# Mutating a minibinder against nucleoredoxin like 2

Target, nucleoredoxin like 2 (Euteleostomi; possibly a single domain): MVDLFSGRILVNLEGGFVDPEQALENKIVGLYFSAAWCSLCRDFTPTLCDFYSELVDVATHPAPFQIVFISSDRSRDEMTSFMYKMHPGWLALPFHDPLKQ

Starting minibinder, 92 residues: PPRYRVEVYVLIRDGRGRLRLRRETLEAEDSDEAYRRAREVIDEVERYLDENGGALANKLIIIGLDERDLDFEERIFRISKRFTDRELRRLQ

Folding the sequences together gives this model.
């Protein structure tokens, strides 16, 4: 996964910058394309949170698994607000990252 | 030999209004190929939906190394079945 995110940064829930090489090293990576304006996305997100938690938080031997949220929200505020409804351990591409294309 | 396993989940509303979670599995030699092939699967689904009046809601691409991580795959299968049965019926 290092190659896909080479030269980029990720953001956490607090808005802090995270190095993808360090954060995603030796992990299975889920790329979650979603948006708050999409009602089905809002309904699906809790299911994905439960899925992640069963693999990472609850398991005796946590899976090496990380989710990177790739927002198609139309504003940074909308993206950030939606992230507060996601799992707190997830990361995201910055709002203006070209990889979203 | 393949070095990446890729699972592509696409949540769609088909032409009859039914909510479906589609899952495709593929293999790739590196992460760039994994992403490209996942995008090709998504493009194919989008083309199908355009032709049949459906809509794509969201997408999830899971890219993992190491075929030796069988416990992760078994966990995904169990949770994916639970997700399909419970959430899709709830969202209908």
């Amino acid at each position: 996964m290092v190659d896909l995110f080479s030269g980029r940064i990720l953001v956490n829930l607090e808005g802090g910058f995270v190095d993808p090489e360090q954060a995603l090293e030796n992990k299975i990576v889920g790329l979650y394309f979603s948006a708050a304006w999409c009602s089905l996305c809002r309904d699906f997100t809790p299911t994905l949170c439960d899925f992640y938690s069963e693999l990472v938080d609850v398991a005796t031997h946590p899976a090496p698994f990380q989710i990177v949220f790739i927002s198609s929200d139309r504003s940074r505020d909308e993206m950030t607000s939606f992230m507060y409804k996601m799992h707190p351990g997830w990361l995201a591409l910055p709002f203006h990252d070209p990889l979203k294309q | 030999p393949p070095r990446y396993r890729v699972e592509v989940y696409v949540l769609i509303r088909d032409g009859r209004g039914r909510l479906r979670l589609r899952r495709e599995t593929l293999e790739a030699e590196d992460s760039d190929e994994a992403y490209r092939r996942a995008r090709e699967v998504i493009d194919e689904v989008e083309r199908y939906l355009d032709e049949n009046g459906g809509a794509l809601a969201n997408k999830l691409i899971i890219i993992g190394l190491d075929e030796r991580d069988l416990d992760f795959e078994e966990r995904i299968f169990r949770i994916s079945k639970r997700f399909t049965d419970r959430e899709l019926r709830r969202l209908q």

Binder strand 3 pairs with the target strand carrying Val29, Leu31 and Phe33. Binder helix 2 lies across target Phe44, Thr47, Phe51 and Leu55, while helix 1 meets the target's N-terminus. All structures and binding outcomes here are computational predictions, not measurements.

## Trial 1: R82Y+R86M+E87D

The R82Y+R86M+E87D variant's predicted engagement with the target stays about level. On binder helix 2, Tyr82 gains contact with target Phe51 and Met86 grazes Thr47, but the shorter Asp87 loses the glutamate's hydrogen bond to Thr47. Gains and losses may cancel, and the starting design remains the running best.

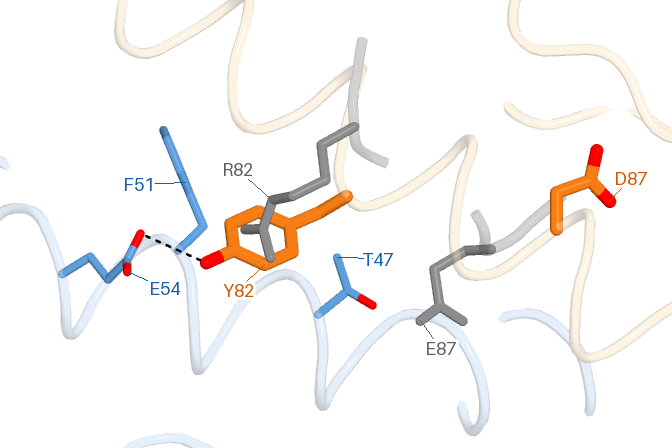
R82Y and E87D near target Thr47, Phe51 and Glu54, with the old binder overlaid on the new pose (old side chains gray, new orange, target residues blue). Only one of the repeated predictions is pictured each time, with dashes for its possible hydrogen bonds; the discussion ignores those that don't recur across predictions.

## Trial 2: D32F+L60F

With D32F+L60F, the binder is expected to bind about as before. In helix 1, Phe32 rests against target Asp3 and Leu4, where aspartate only brushed Leu4. In strand 3, Phe60 keeps leucine's contacts and adds target Leu31 and Ile67. The extra contact brings no evident benefit, and neither mutation is kept.

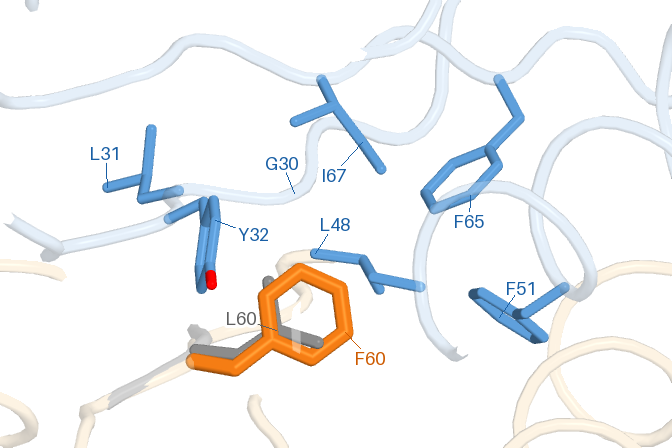
L60F among target Gly30, Leu31, Tyr32, Leu48, Phe51, Phe65 and Ile67.

## Trial 3: R39L+E87A+R90N

In a word, the prediction for R39L+E87A+R90N is worse. Binder helix 1 loses Arg39's faint contact with target Gln101, and helix 2 loses hydrogen bonds from Glu87 to target Thr47 and from Arg90 to the Asp43 backbone. The pose also changes, so the cause is hard to place. The variant is discarded.

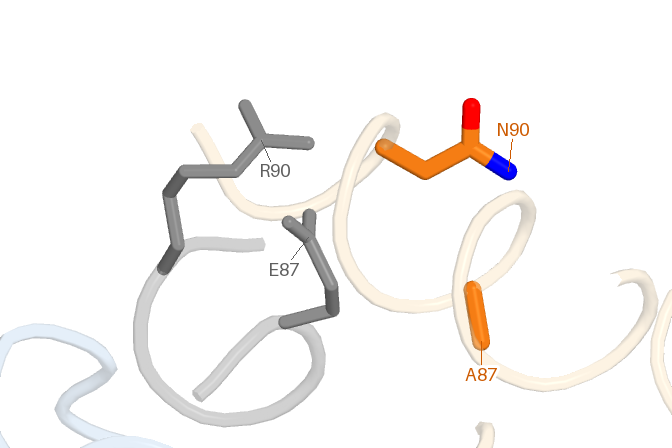
E87A and R90N, with the old binder overlaid on the new pose and no target residue near enough to draw.

## Trial 4: Y4W+L11R+R86Y

In the Y4W+L11R+R86Y variant, the binder's modelled hold is essentially unchanged. On strand 1, Trp4 trades a hydrogen bond to the target Met1 backbone for packing on Met1 and Val2, and Arg11 meets Phe44 as leucine did. On helix 2, Tyr86 newly reaches target Thr47 and Phi51's ring. None is carried forward.

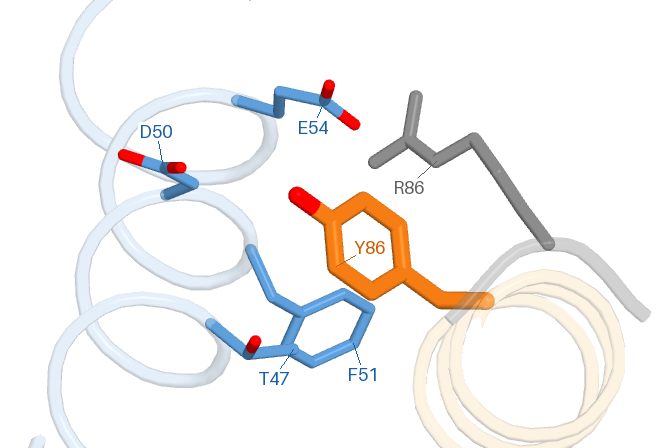
R86Y near target Thr47, Asp50, Phe51 and Glu54, with the old binder overlaid on the new pose.

## Trial 5: R13W+K59E+I63V

Applied to the running best, R13W+K59E+I63V is predicted to disfavor binding. Trp13 on strand 1 makes fuller contact with target Leu40 than arginine did. On strand 3, Glu59 and Val63 keep their backbone hydrogen bonds to target Phe33 and Val29, and their packing too. The contacts do not explain the decline, and the set is dropped.

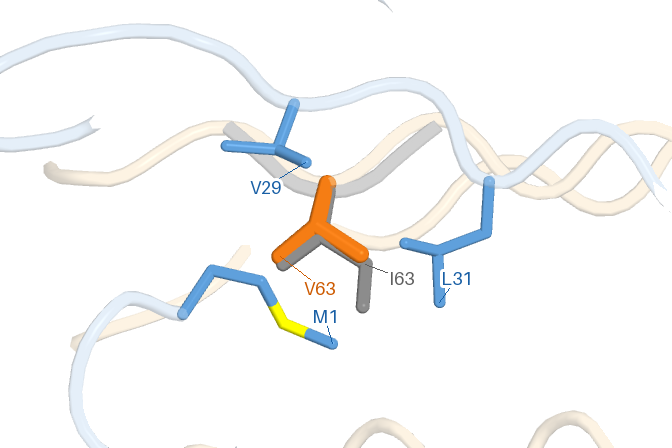
I63V beside target Met1, Val29 and Leu31.

## Trial 6: I63P+R75H

Relative to the running best, I63P+R75H greatly weakens the predicted association, and the binder cannot be placed reliably. Binder Ile63 had paired with the target Val29 backbone, and Arg75 on helix 2 had hydrogen-bonded to the His61 backbone. Proline lacks an amide hydrogen and plausibly disrupts the strand pairing, although His75 may contribute. Both are rejected.

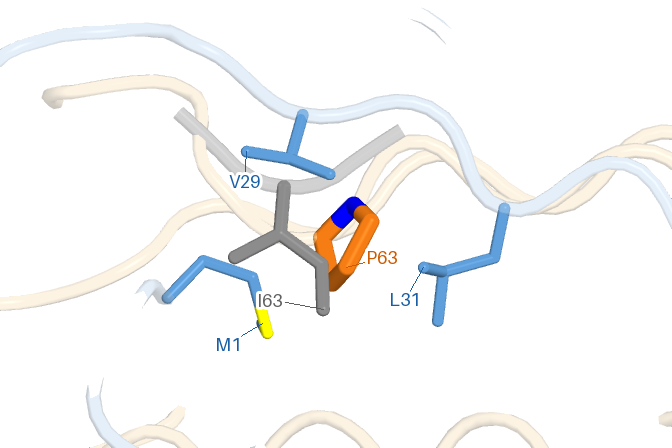
I63P with target Met1, Val29 and Leu31.

## Trial 7: D32L+S80F

The D32L+S80F variant's predicted engagement with the target intensifies. Binder Ser80, on helix 2, had no stable contact, whereas Phe80 settles against target Phe44 and Phe51. Binder Leu32 only skims target Leu4, as aspartate did. Covering the aromatic patch is the likelier cause, though neither mutation is tested alone. This variant becomes the running best.

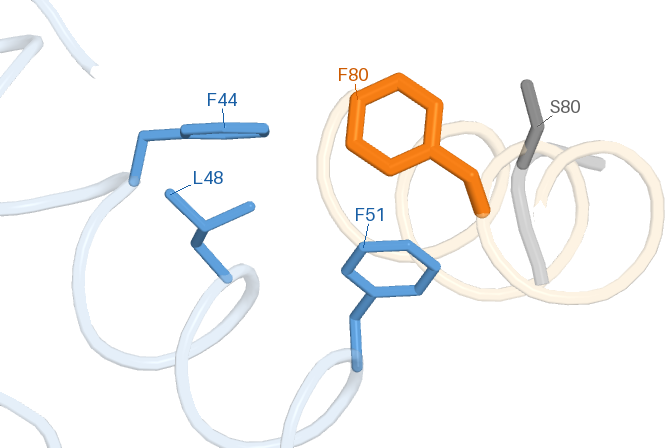
S80F with target Phe44, Leu48 and Phe51.

## Trial 8: E73L

With E73L, the binder is expected to bind far more readily. On helix 2, Glu73 hardly reached target Ile28, while Leu73 packs against it. Replacing a carboxylate beside this nonpolar residue probably improves burial and avoids the cost of desolvating a charge. Binder Tyr4 and Ser31 also gain hydrogen bonds to target Asp3. The mutation joins the running best.

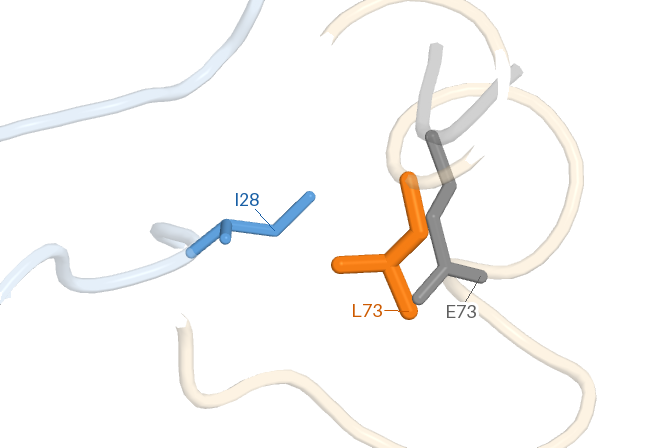
E73L beside target Ile28.

## Trial 9: I12Y+D30S+E87A

The prediction for I12Y+D30S+E87A is, in a word, better. Binder loop residue Ser30 forms a hydrogen bond to target Asp3 that aspartate lacked, and may also relieve charge repulsion. Ala87 exchanges a hydrogen bond to target Thr47 for packing, and position 12 remains out of steady contact. Credit cannot be divided, but the loss in trial 3 evidently does not rule out Ala87. All three are carried forward.

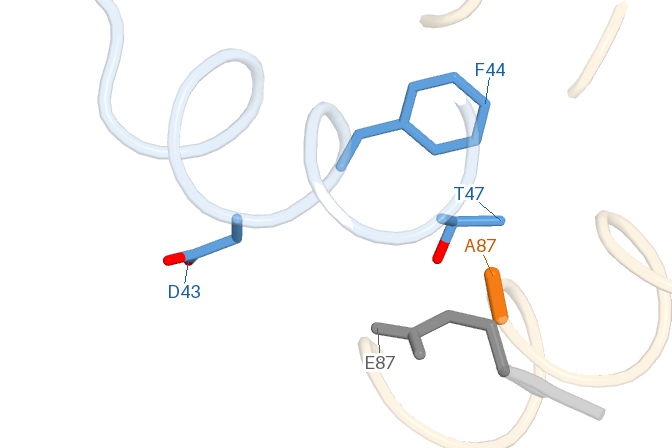
E87A near target Asp43, Phe44 and Thr47.

## Trial 10: L60M+F83G

In the L60M+F83G variant, the binder's computed hold is weaker. Met60 adds target Leu31 and Leu48 to its contacts. On helix 2, however, Phe83 had covered target Thr47, Asp50, Phe51 and Glu54, and Gly83 only grazes Thr47 and Phe51. The missing ring and glycine's poor helix propensity are plausible causes. The running best stands.

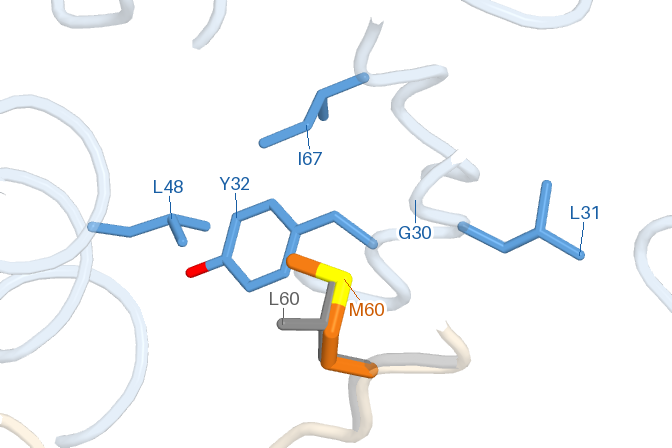
L60M among target Gly30, Leu31, Tyr32, Leu48 and Ile67.

## Trial 11: S31A+L60F

Applied to the running best, S31A+L60F is roughly binding-neutral in the model. In helix 1, Ala31 still touches target Met1 but loses serine's hydrogen bonds to Asp3 and Leu4. Phe60 additionally reaches target Leu31, Leu48, Phe51 and Ile67. The effects may offset each other, or both may be small. Neither mutation is adopted.

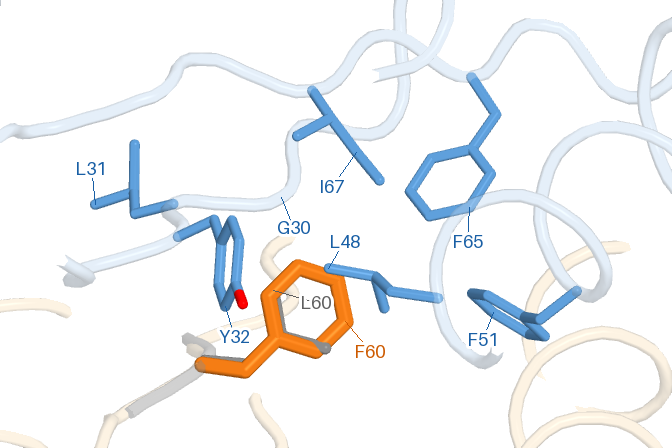
L60F with target Gly30, Leu31, Tyr32, Leu48, Phe51, Phe65 and Ile67.

## Trial 12: Y4E+Y35D

Relative to the running best, Y4E+Y35D sharply weakens the predicted association. Binder position 4 is marginal with either side chain. Tyr35 on helix 1 had nestled among target Leu4, Leu31, Phe33 and Leu99, and Asp35 retains only Leu4. Swapping a ring for a small charged group in this hydrophobic cluster probably accounts for much of the loss. The pair is discarded.

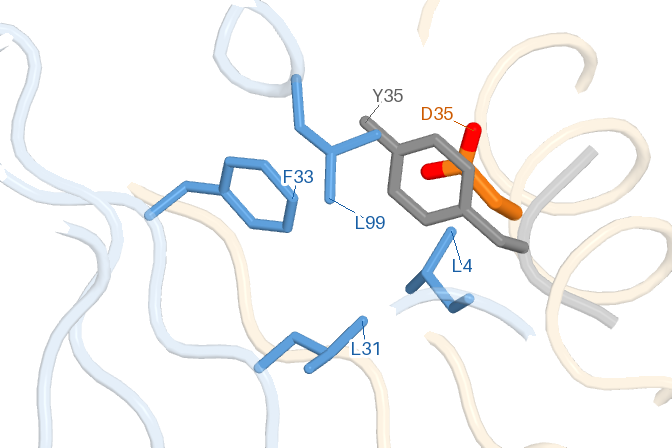
Y35D with target Leu4, Leu31, Phe33 and Leu99.

## Trial 13: S31E

The S31E variant's engagement with the target likely remains steady in the model. Binder Glu31 replaces serine's hydrogen bonds with bonds to the backbone of target Met1, Val2 and Asp3. It also brings negative charge close to Asp3, and binder Ser30 loses its bond there, which may cancel any gain. Ser31 stays.

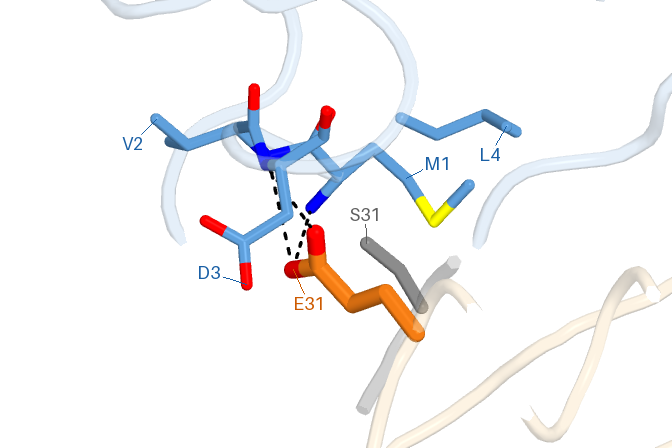
S31E beside target Met1, Val2, Asp3 and Leu4.

## Trial 14: L11T

With L11T, the binder is predicted to bind much as before. The smaller threonine on strand 1 keeps target Phe44 but gives up Leu40, which binder Arg13 now contacts. Together with Arg11 in trial 4, this suggests a tolerant position. Leu11 is retained.

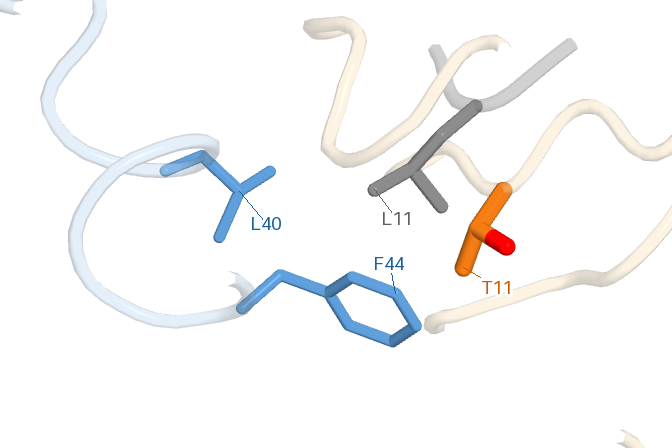
L11T near target Leu40 and Phe44.

## Trial 15: F80Y

In a word, the prediction for F80Y is neutral. Binder Tyr80 preserves the contacts with target Phe44 and Phe51 and adds Leu48. The shared ring appears sufficient, with no clear benefit from the hydroxyl, so Phe80 remains.

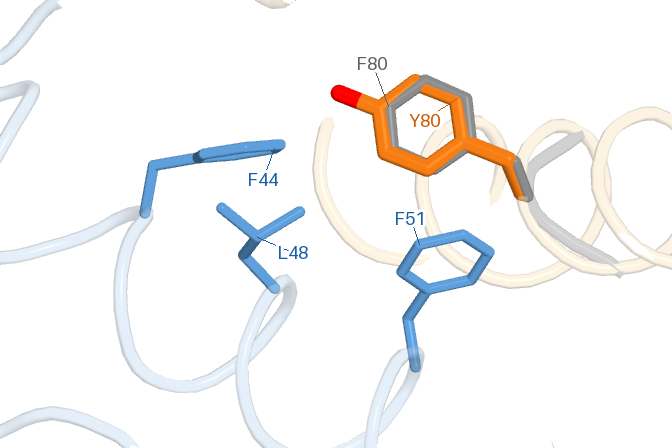
F80Y with target Phe44, Leu48 and Phe51.

## Trial 16: F72V

In the F72V variant, the binder's modelled hold is about the same. Val72 on helix 2 keeps phenylalanine's contacts with target Ala63 and Pro64 and adds Ile28. A small nonpolar side chain seems adequate beside this target loop. The running best is unchanged.

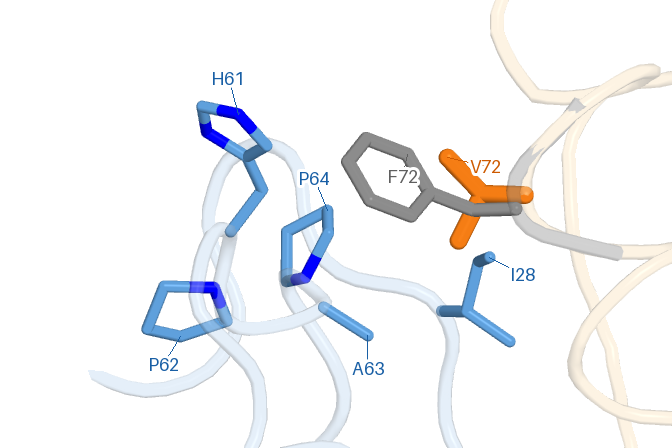
F72V near target Ile28, His61, Pro62, Ala63 and Pro64.

## Final design

The best design comes from trial 9 and carries I12Y+D30S+D32L+E73L+S80F+E87A. It is predicted to bind far better than the starting design, and its interface is modelled with confidence.

Final sequence: PPRYRVEVYVLYRDGRGRLRLRRETLEAESSLEAYRRAREVIDEVERYLDENGGALANKLIIIGLDERDLDFLERIFRIFKRFTDRALRRLQ

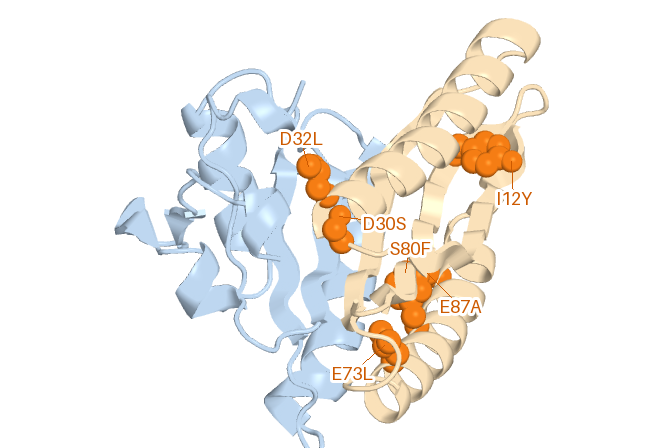
The final complex, with the target pale blue, the binder pale orange and side chains that differ from the start as orange spheres.

## What this target wants from a binder

The predictions favor an intact strand, in which binder residues 59, 61 and 63 pair with target Phe33, Leu31 and Val29, flanked by hydrophobic packing from both helices. The clearest gain comes from leucine at binder position 73 against target Ile28. Evidence from combined mutations also supports aromatic rings at binder position 80 (on target Phe44 and Phe51), position 83 (on Thr47 and Phe51) and position 35 (among Leu4, Leu31, Phe33 and Leu99). Serine at binder position 30 appears to suit target Asp3.

Binder positions 11, 31 and 72 tolerate the single substitutions tried, and extra bulk at position 60 shows no clear advantage. The predictions argue against proline in the paired strand, glycine at position 83, and acidic side chains facing hydrophobic target residues, as at positions 35 and 73.